Biochemist: The target is a HEAT repeat domain-containing protein from Actinomycetes, possibly just one domain of it.

Target sequence: MTSVSMQDVRRVLEPEEPDYAAMSELGTESLPHLRTLLQGDDQMLASKSAYAASLLEGDQGQDVILSAARSDDPVLRVAAASAAANLPGSSATDVLLGLAADEDAGVRKVALSSIPPDVPKELVSRLQDAAAEAEDGTQRQ

Starting minibinder, 68 residues: MTKEEILKILIEKYKNDEKIYLRAVLLLDMYEFFDENKEKYKKSPQLDFVFDVVNFQTKELIKYIKKQ

Predicted complex (target, then binder):
């Protein structure tokens, strides 16, 4: 049985317009390769890999997404925020709690635009309030 | 048509379908933020990355609508 290779994953992700729809066909066997690409030196490919992890079934890619969310690189944190839209609401909340209050305005915007519909309204309000407080705090500096 | 134009049409056409409406509004909002701030992000891959995500999610939204 042929397993998913790094070349299979790169073929999906390296194009300027990635073929994200194909990630469901590759499935969770792509995860070791996504972890490798996330840790690599190519910021765009690492970002694509974090987002691609969210397209796997359920929350199977959540460890990749959380790793991107904890990065000191706002490029990766934006990718983690965008990935949350494809996660179940409880998993998305775990990703979004810190990102909604991120120091980077782009990360905060993507986080608030990526809240999936099954997140309870009380949590949505909490995320929105955290972003507003972060925006007010950065303007004082 | 641009993705911005498509999303605006979906917002108007589906304003009584909360799932489609909210998804289209959020995608448009994300697109507009990065478009308005493109000079800030032009030396970073964030801009291209976000636009690629908006493009993909808009296509997926259209597929969802066609299957209804």
């Amino acid at each position: 049985m042929t397993s998913v290779s790094m070349q299979d994953v790169r073929r999906v992700l390296e194009p300027e317009e990635p073929d994200y729809a194909a990630m469901s066909e590759l499935g969770t066997e792509s995860l070791p390769h996504l972890r490798t690409l996330l840790q690599g030196d190519d910021q765009m490919l690492a970002s694509k890999s974090a987002y691609a992890a969210s397209l796997l079934e359920g929350d199977q890619g959540q460890d990749v997404i959380l790793s991107a969310a904890r990065s000191d690189d706002p490029v990766l944190r934006v990718a983690a925020a965008s990935a949350a839209a494809n996660l179940p609401g409880s998993s998305a909340t775990d990703v979004l709690l810190g990102l909604a209050a991120d120091e980077d305005a782009g990360v905060r915007k993507v986080a608030l635009s990526s809240i999936p519909p099954d997140v309870p309204k009380e949590l949505v309000s909490r995320l929105q309030d955290a972003a507003a407080e972060a925006e007010d705090g950065t303007q004082r500096q | 048509m641009t993705k911005e134009e498509i999303l605006k049409i979906l917002i108007e056409k589906y304003k009584n379908d909360e799932k489609i409406y909210l998804r289209a509004v959020l995608l448009l909002d994300m697109y507009e933020f990065f478009d308005e701030n493109k000079e800030k992000y032009k030396k970073s891959p964030q801009l291209d990355f976000v636009f690629d995500v908006v493009n993909f999610q808009t296509k997926e939204l259209i597929k969802y609508i066609k299957k209804q």

Where is the site?

Structural biologist: It spans several target helices, including Y51, V78 and V110, and a loop around E17. The binder's second and third helices lie against it. All structures and outcomes here are computed, with each effect judged from a predicted interface rather than measured.

Biochemist: Take Q to M at position 46, in the binder's third helix. The glutamine hydrogen-bonds to the target's P74 backbone and touches V75 and V78. How is the mutant predicted to fare?

Structural biologist: Better, and it becomes the baseline. Methionine gives up the hydrogen bond but packs against all three residues, probably suiting this nonpolar patch. The binder's Y41 also gains a hydrogen bond to target D104.

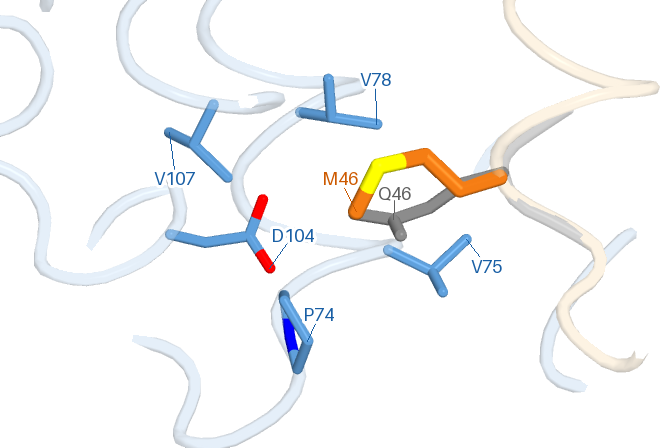
Q to M at position 46 near target P74, V75 and V78, with the old side chain gray, the new orange and target residues blue. Only one of the repeated predictions is pictured each time, with dashes for its possible hydrogen bonds; the text goes by what most predictions agree on, which may be fewer bonds.

Biochemist: Does E to K at position 18, a second-helix site without steady target contact, reduce predicted binding?

Structural biologist: No, it holds, and the baseline stays. Lysine finds no partner either, which may explain why reversing the charge matters little.

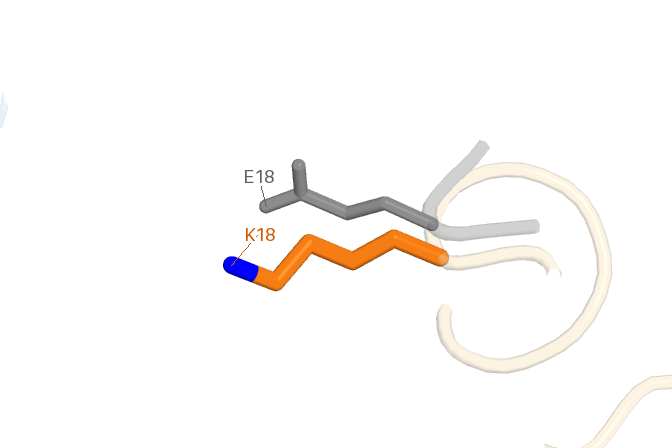
E to K at position 18, with no target residue close enough to draw.

Biochemist: Consider F to L at position 34, M to S at 46 and F to V at 49. F34 touches target G106 and V110, M46 the P74 patch, and F49 a pocket including M44, Y51, V78 and A79. Assess whether predicted binding is damaged.

Structural biologist: It is, severely. The binder has no reliable placement, so I cannot describe new contacts. Shrinking three hydrophobic side chains together plausibly removes too much packing.

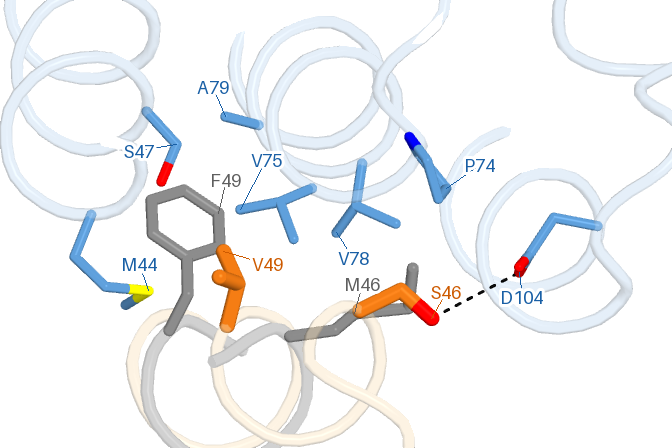
F to V at position 49 and M to S at 46, near target M44, V75 and V78.

Biochemist: Is predicted binding better after L to T at position 22, in the second helix without lasting target contact?

Structural biologist: Not better; essentially unchanged. Threonine also stays clear of the target, and we keep the baseline.

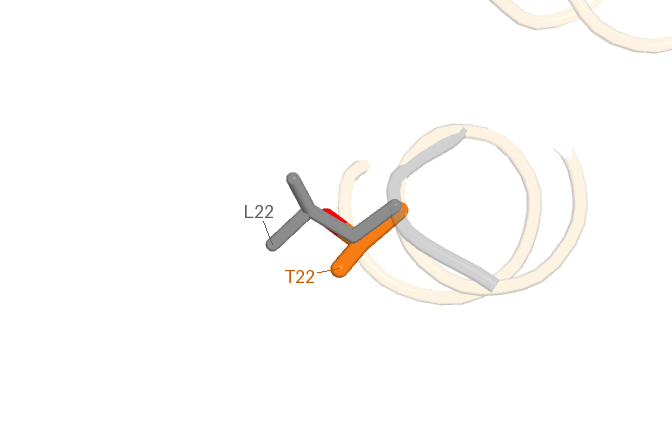
L to T at position 22, with no target residue near enough to show.

Biochemist: Now P to L at position 45, F to E at 49 and F to Y at 56. P45 touches target Q43 and V75, F49 fills its pocket, and F56 meets Y20, A21, Y51 and L55. Is predicted affinity lost?

Structural biologist: Yes, a great deal. Leucine adds target M44 and tyrosine loses A21. Glutamate hydrogen-bonds to S47 but loses M44, K48 and Y51. I suspect the charge in a largely nonpolar pocket, though no mutation is isolated.

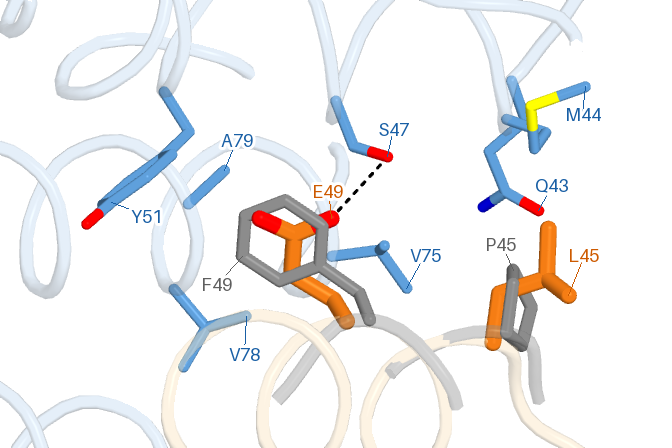
F to E at position 49 and P to L at 45, near target Q43, S47 and V78.

Biochemist: K38, in the binder's second helix, has no steady target partner. Can K to R at position 38 out-bind the baseline in the predictions?

Structural biologist: No, it roughly ties. Arginine keeps the charge and likewise makes no stable contact.

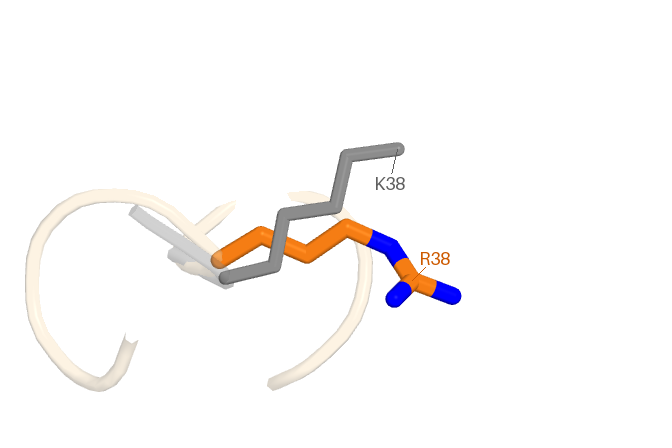
K to R at position 38, with no target residue within drawing range.

Biochemist: Take M to E at position 30, Q to K at 57 and L to I at 61. M30 touches target V110 and S113, Q57 hydrogen-bonds to Y51, and L61 has no regular partner. How does this mutant fare computationally?

Structural biologist: About equally, so the baseline stands. Glutamate retains only V110, lysine rests against Y51 without the hydrogen bond, and isoleucine stays out of contact. The lost interactions seem dispensable in this combination.

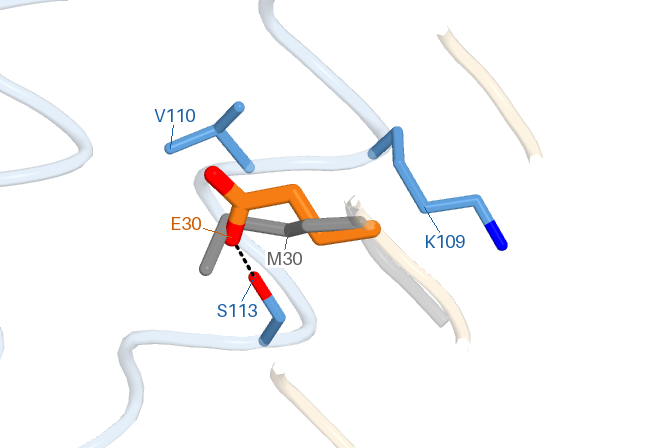
M to E at position 30, near target K109, V110 and S113.

Biochemist: Next, L to N at position 26, D to Y at 52 and V to R at 53. The originals touch target S113, P18 and Y51, respectively. Do these mutations reduce predicted binding?

Structural biologist: Yes, they do. Asparagine keeps S113, tyrosine hydrogen-bonds to E16, and arginine adds S82. But the binder's F49, V50 and F56 each lose a contact, so the bulkier newcomers may disturb the third helix's seating.

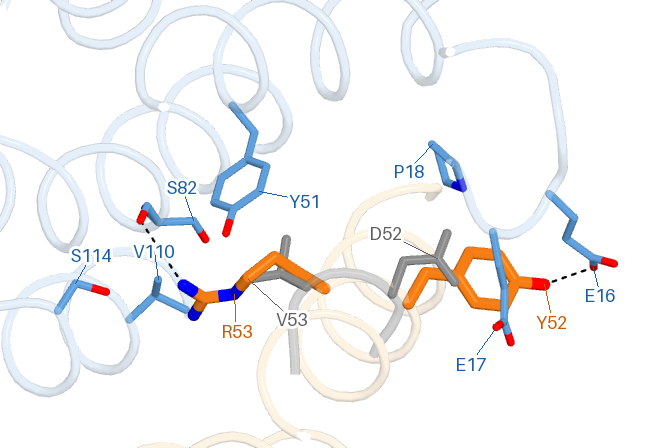
V to R at position 53 and D to Y at 52, near target E16, Y51 and S82.

Biochemist: Assess whether F to Y at position 34 with D to E at 48 harms predicted binding. F34 lies against target G106 and V110, while D48 grazes M44.

Structural biologist: It does; modelled binding suffers. Glutamate still only grazes M44, but tyrosine loses both contacts, and the binder's Y41 loses its hydrogen bonds to D104 and G106. The added hydroxyl may fit poorly there.

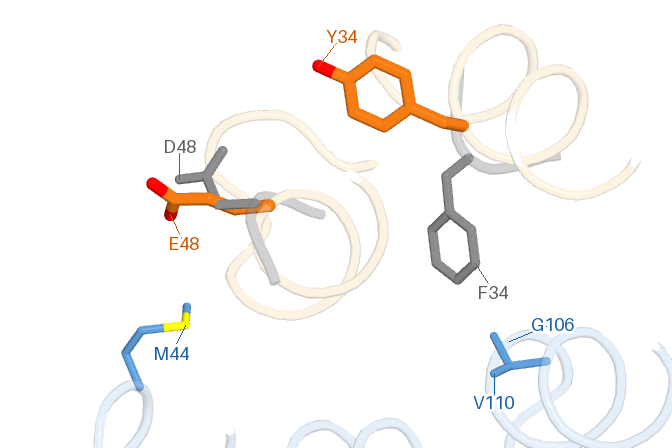
F to Y at position 34 and D to E at 48, near target M44, G106 and V110.

Biochemist: Consider F to D at position 33, K to W at 40 and F to V at 49. F33 covers target A105, G106 and K109, K40 brushes A105, and F49 occupies its pocket. Is predicted binding better?

Structural biologist: No, far worse, and the binder shifts. Aspartate forms a salt bridge with K109 and tryptophan meets A105 and K109, but valine reaches only V75 and V78. These gains apparently cannot replace two phenylalanines.

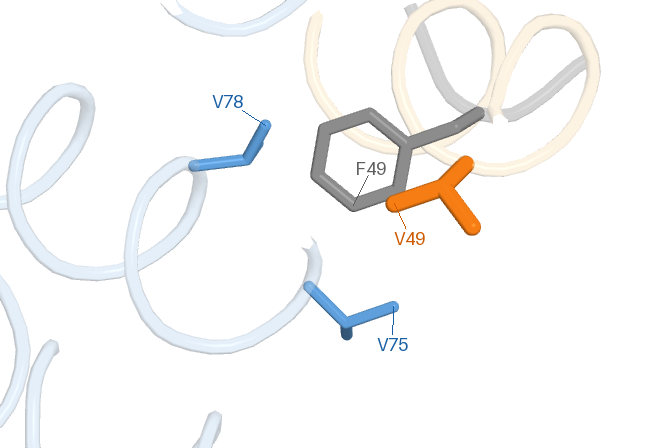
F to V at position 49 near target V75 and V78, with the old binder overlaid on the new pose.

Biochemist: Does M to L at position 30, against target V110 and S113, cost predicted affinity?

Structural biologist: No, it is preserved, and the baseline stays. Leucine adds K109, while the binder's L26 loses S113. With glutamate also tolerated earlier, this position looks permissive.

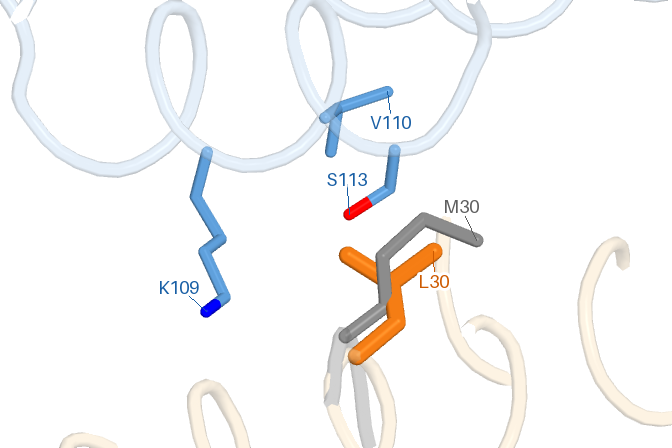
M to L at position 30, beside target K109, V110 and S113.

Biochemist: Now K to N at position 3, L to T at 22 and D to P at 52. Only D52 steadily touches the target, at P18. Is this mutant expected to out-bind the baseline?

Structural biologist: Yes, and all three carry forward. N3 and T22 make no steady contact. Proline meets target E17, while the binder's F49 gains V75 and V53 gains Y20. Removing a negative charge near E16 and E17 may help, but tyrosine and its companions did that and fared worse, so the cause is uncertain.

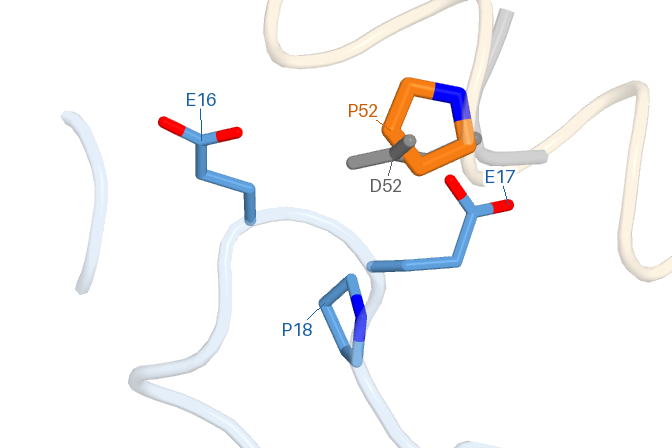
D to P at position 52, near target E16, E17 and P18.

Biochemist: Take F to I at position 33, F to V at 34 and S to I at 44. The rings cover target A105, G106, K109 and V110, while S44, in a binder loop, skims V75. What is the predicted result?

Structural biologist: It fares far worse. I33 keeps only K109, and V34 and I44 have no steady contact. Shorter, branched side chains probably cannot cover that surface as the rings do.

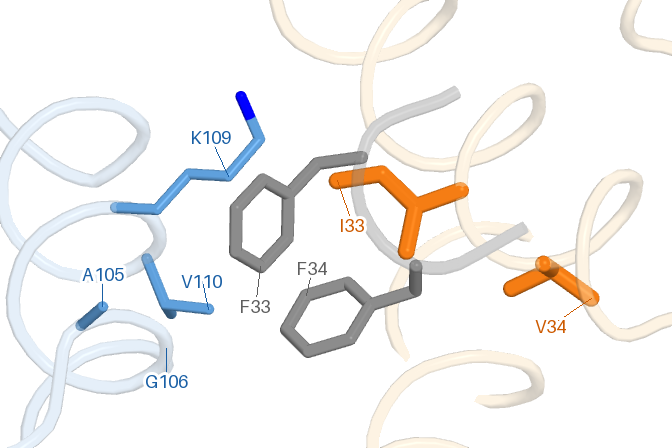
F to I at position 33 and F to V at 34, near target G106, K109 and V110.

Biochemist: Does L to N at position 26 with D to S at 29 reduce predicted binding? L26 touches target S113, and D29 forms a salt bridge with K109.

Structural biologist: No, it increases it, giving a new baseline. Asparagine keeps S113, and serine hydrogen-bonds to both K109 and S113. Small polar groups may suit this edge, though neither mutation is tested alone.

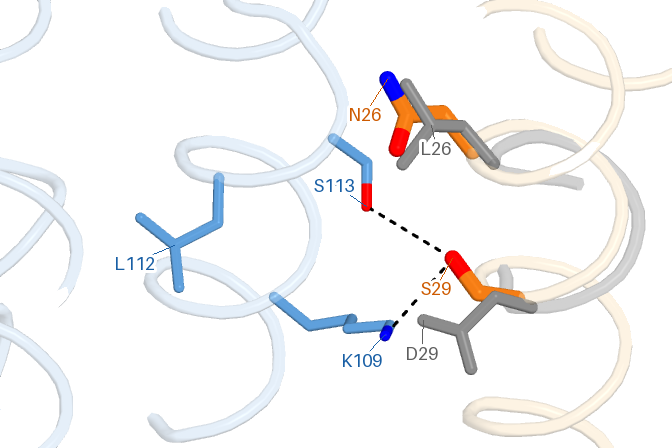
D to S at position 29 and L to N at 26, near target K109 and S113.

Biochemist: Assess whether V to M at position 53, against target Y20 and Y51, damages predicted binding.

Structural biologist: It doesn't; modelled binding is stable. Methionine exchanges Y20 for S82, seemingly an even trade, and the baseline keeps valine.

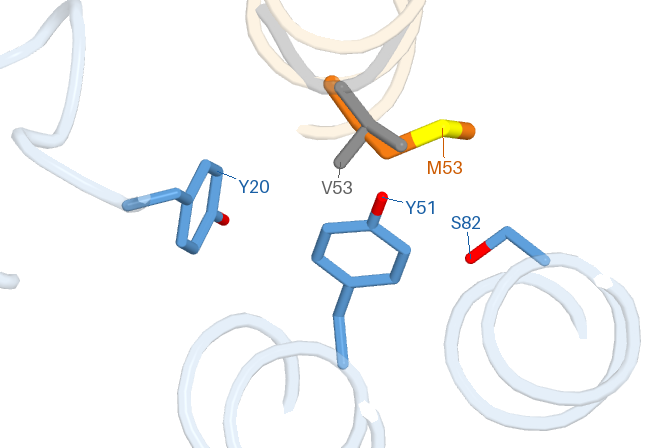
V to M at position 53, near target Y20, Y51 and S82.

Biochemist: Consider F to T at position 34, S to I at 44 and P to K at 52. The originals meet target G106 and V110, V75 faintly, and E17, respectively. Is predicted binding better?

Structural biologist: No, worse. Lysine touches E16, but T34 and I44 make no steady contact, and the binder's Y41 loses its hydrogen bond to D104. Losing the ring at 34 is a plausible cause.

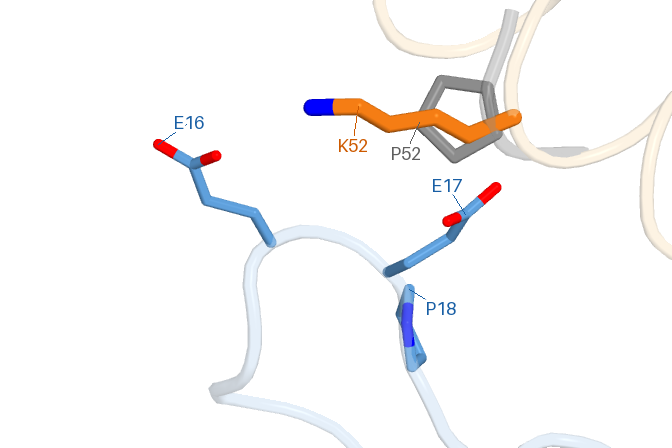
P to K at position 52, beside target E16, E17 and P18.

Biochemist: Which design is best overall?

Structural biologist: The baseline carrying N3, T22, N26, S29, M46 and P52. It is predicted to bind far better than the start, with a confidently modelled interface.

Final sequence: MTNEEILKILIEKYKNDEKIYTRAVNLLSMYEFFDENKEKYKKSPMLDFVFPVVNFQTKELIKYIKKQ

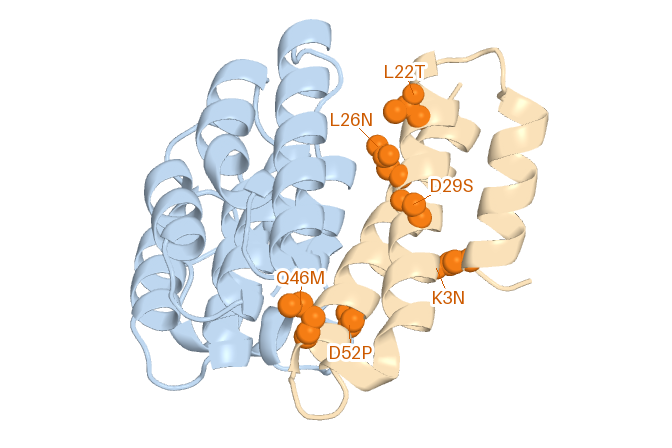
The final complex, with the target pale blue, the binder pale orange and side chains that differ from the start as orange spheres.

Biochemist: What does this target want from a binder?

Structural biologist: The predictions favor a hydrophobic center: F49 in the pocket around target Y51 and V78, F33 and F34 over G106 and its neighbors, and methionine at 46 against P74, V75 and V78. The binder's F56 and Y41 add aromatic packing and hydrogen bonds, respectively. At the edges, the predictions favor small polar residues at 26 and 29 and proline at 52, each gained in combination. Positions 30 and 53 accept other hydrophobic side chains.

Avoid shrinking the rings at 33, 34 and 49 or making them polar. Every mutant replacing one fares worse, although each also carries other mutations.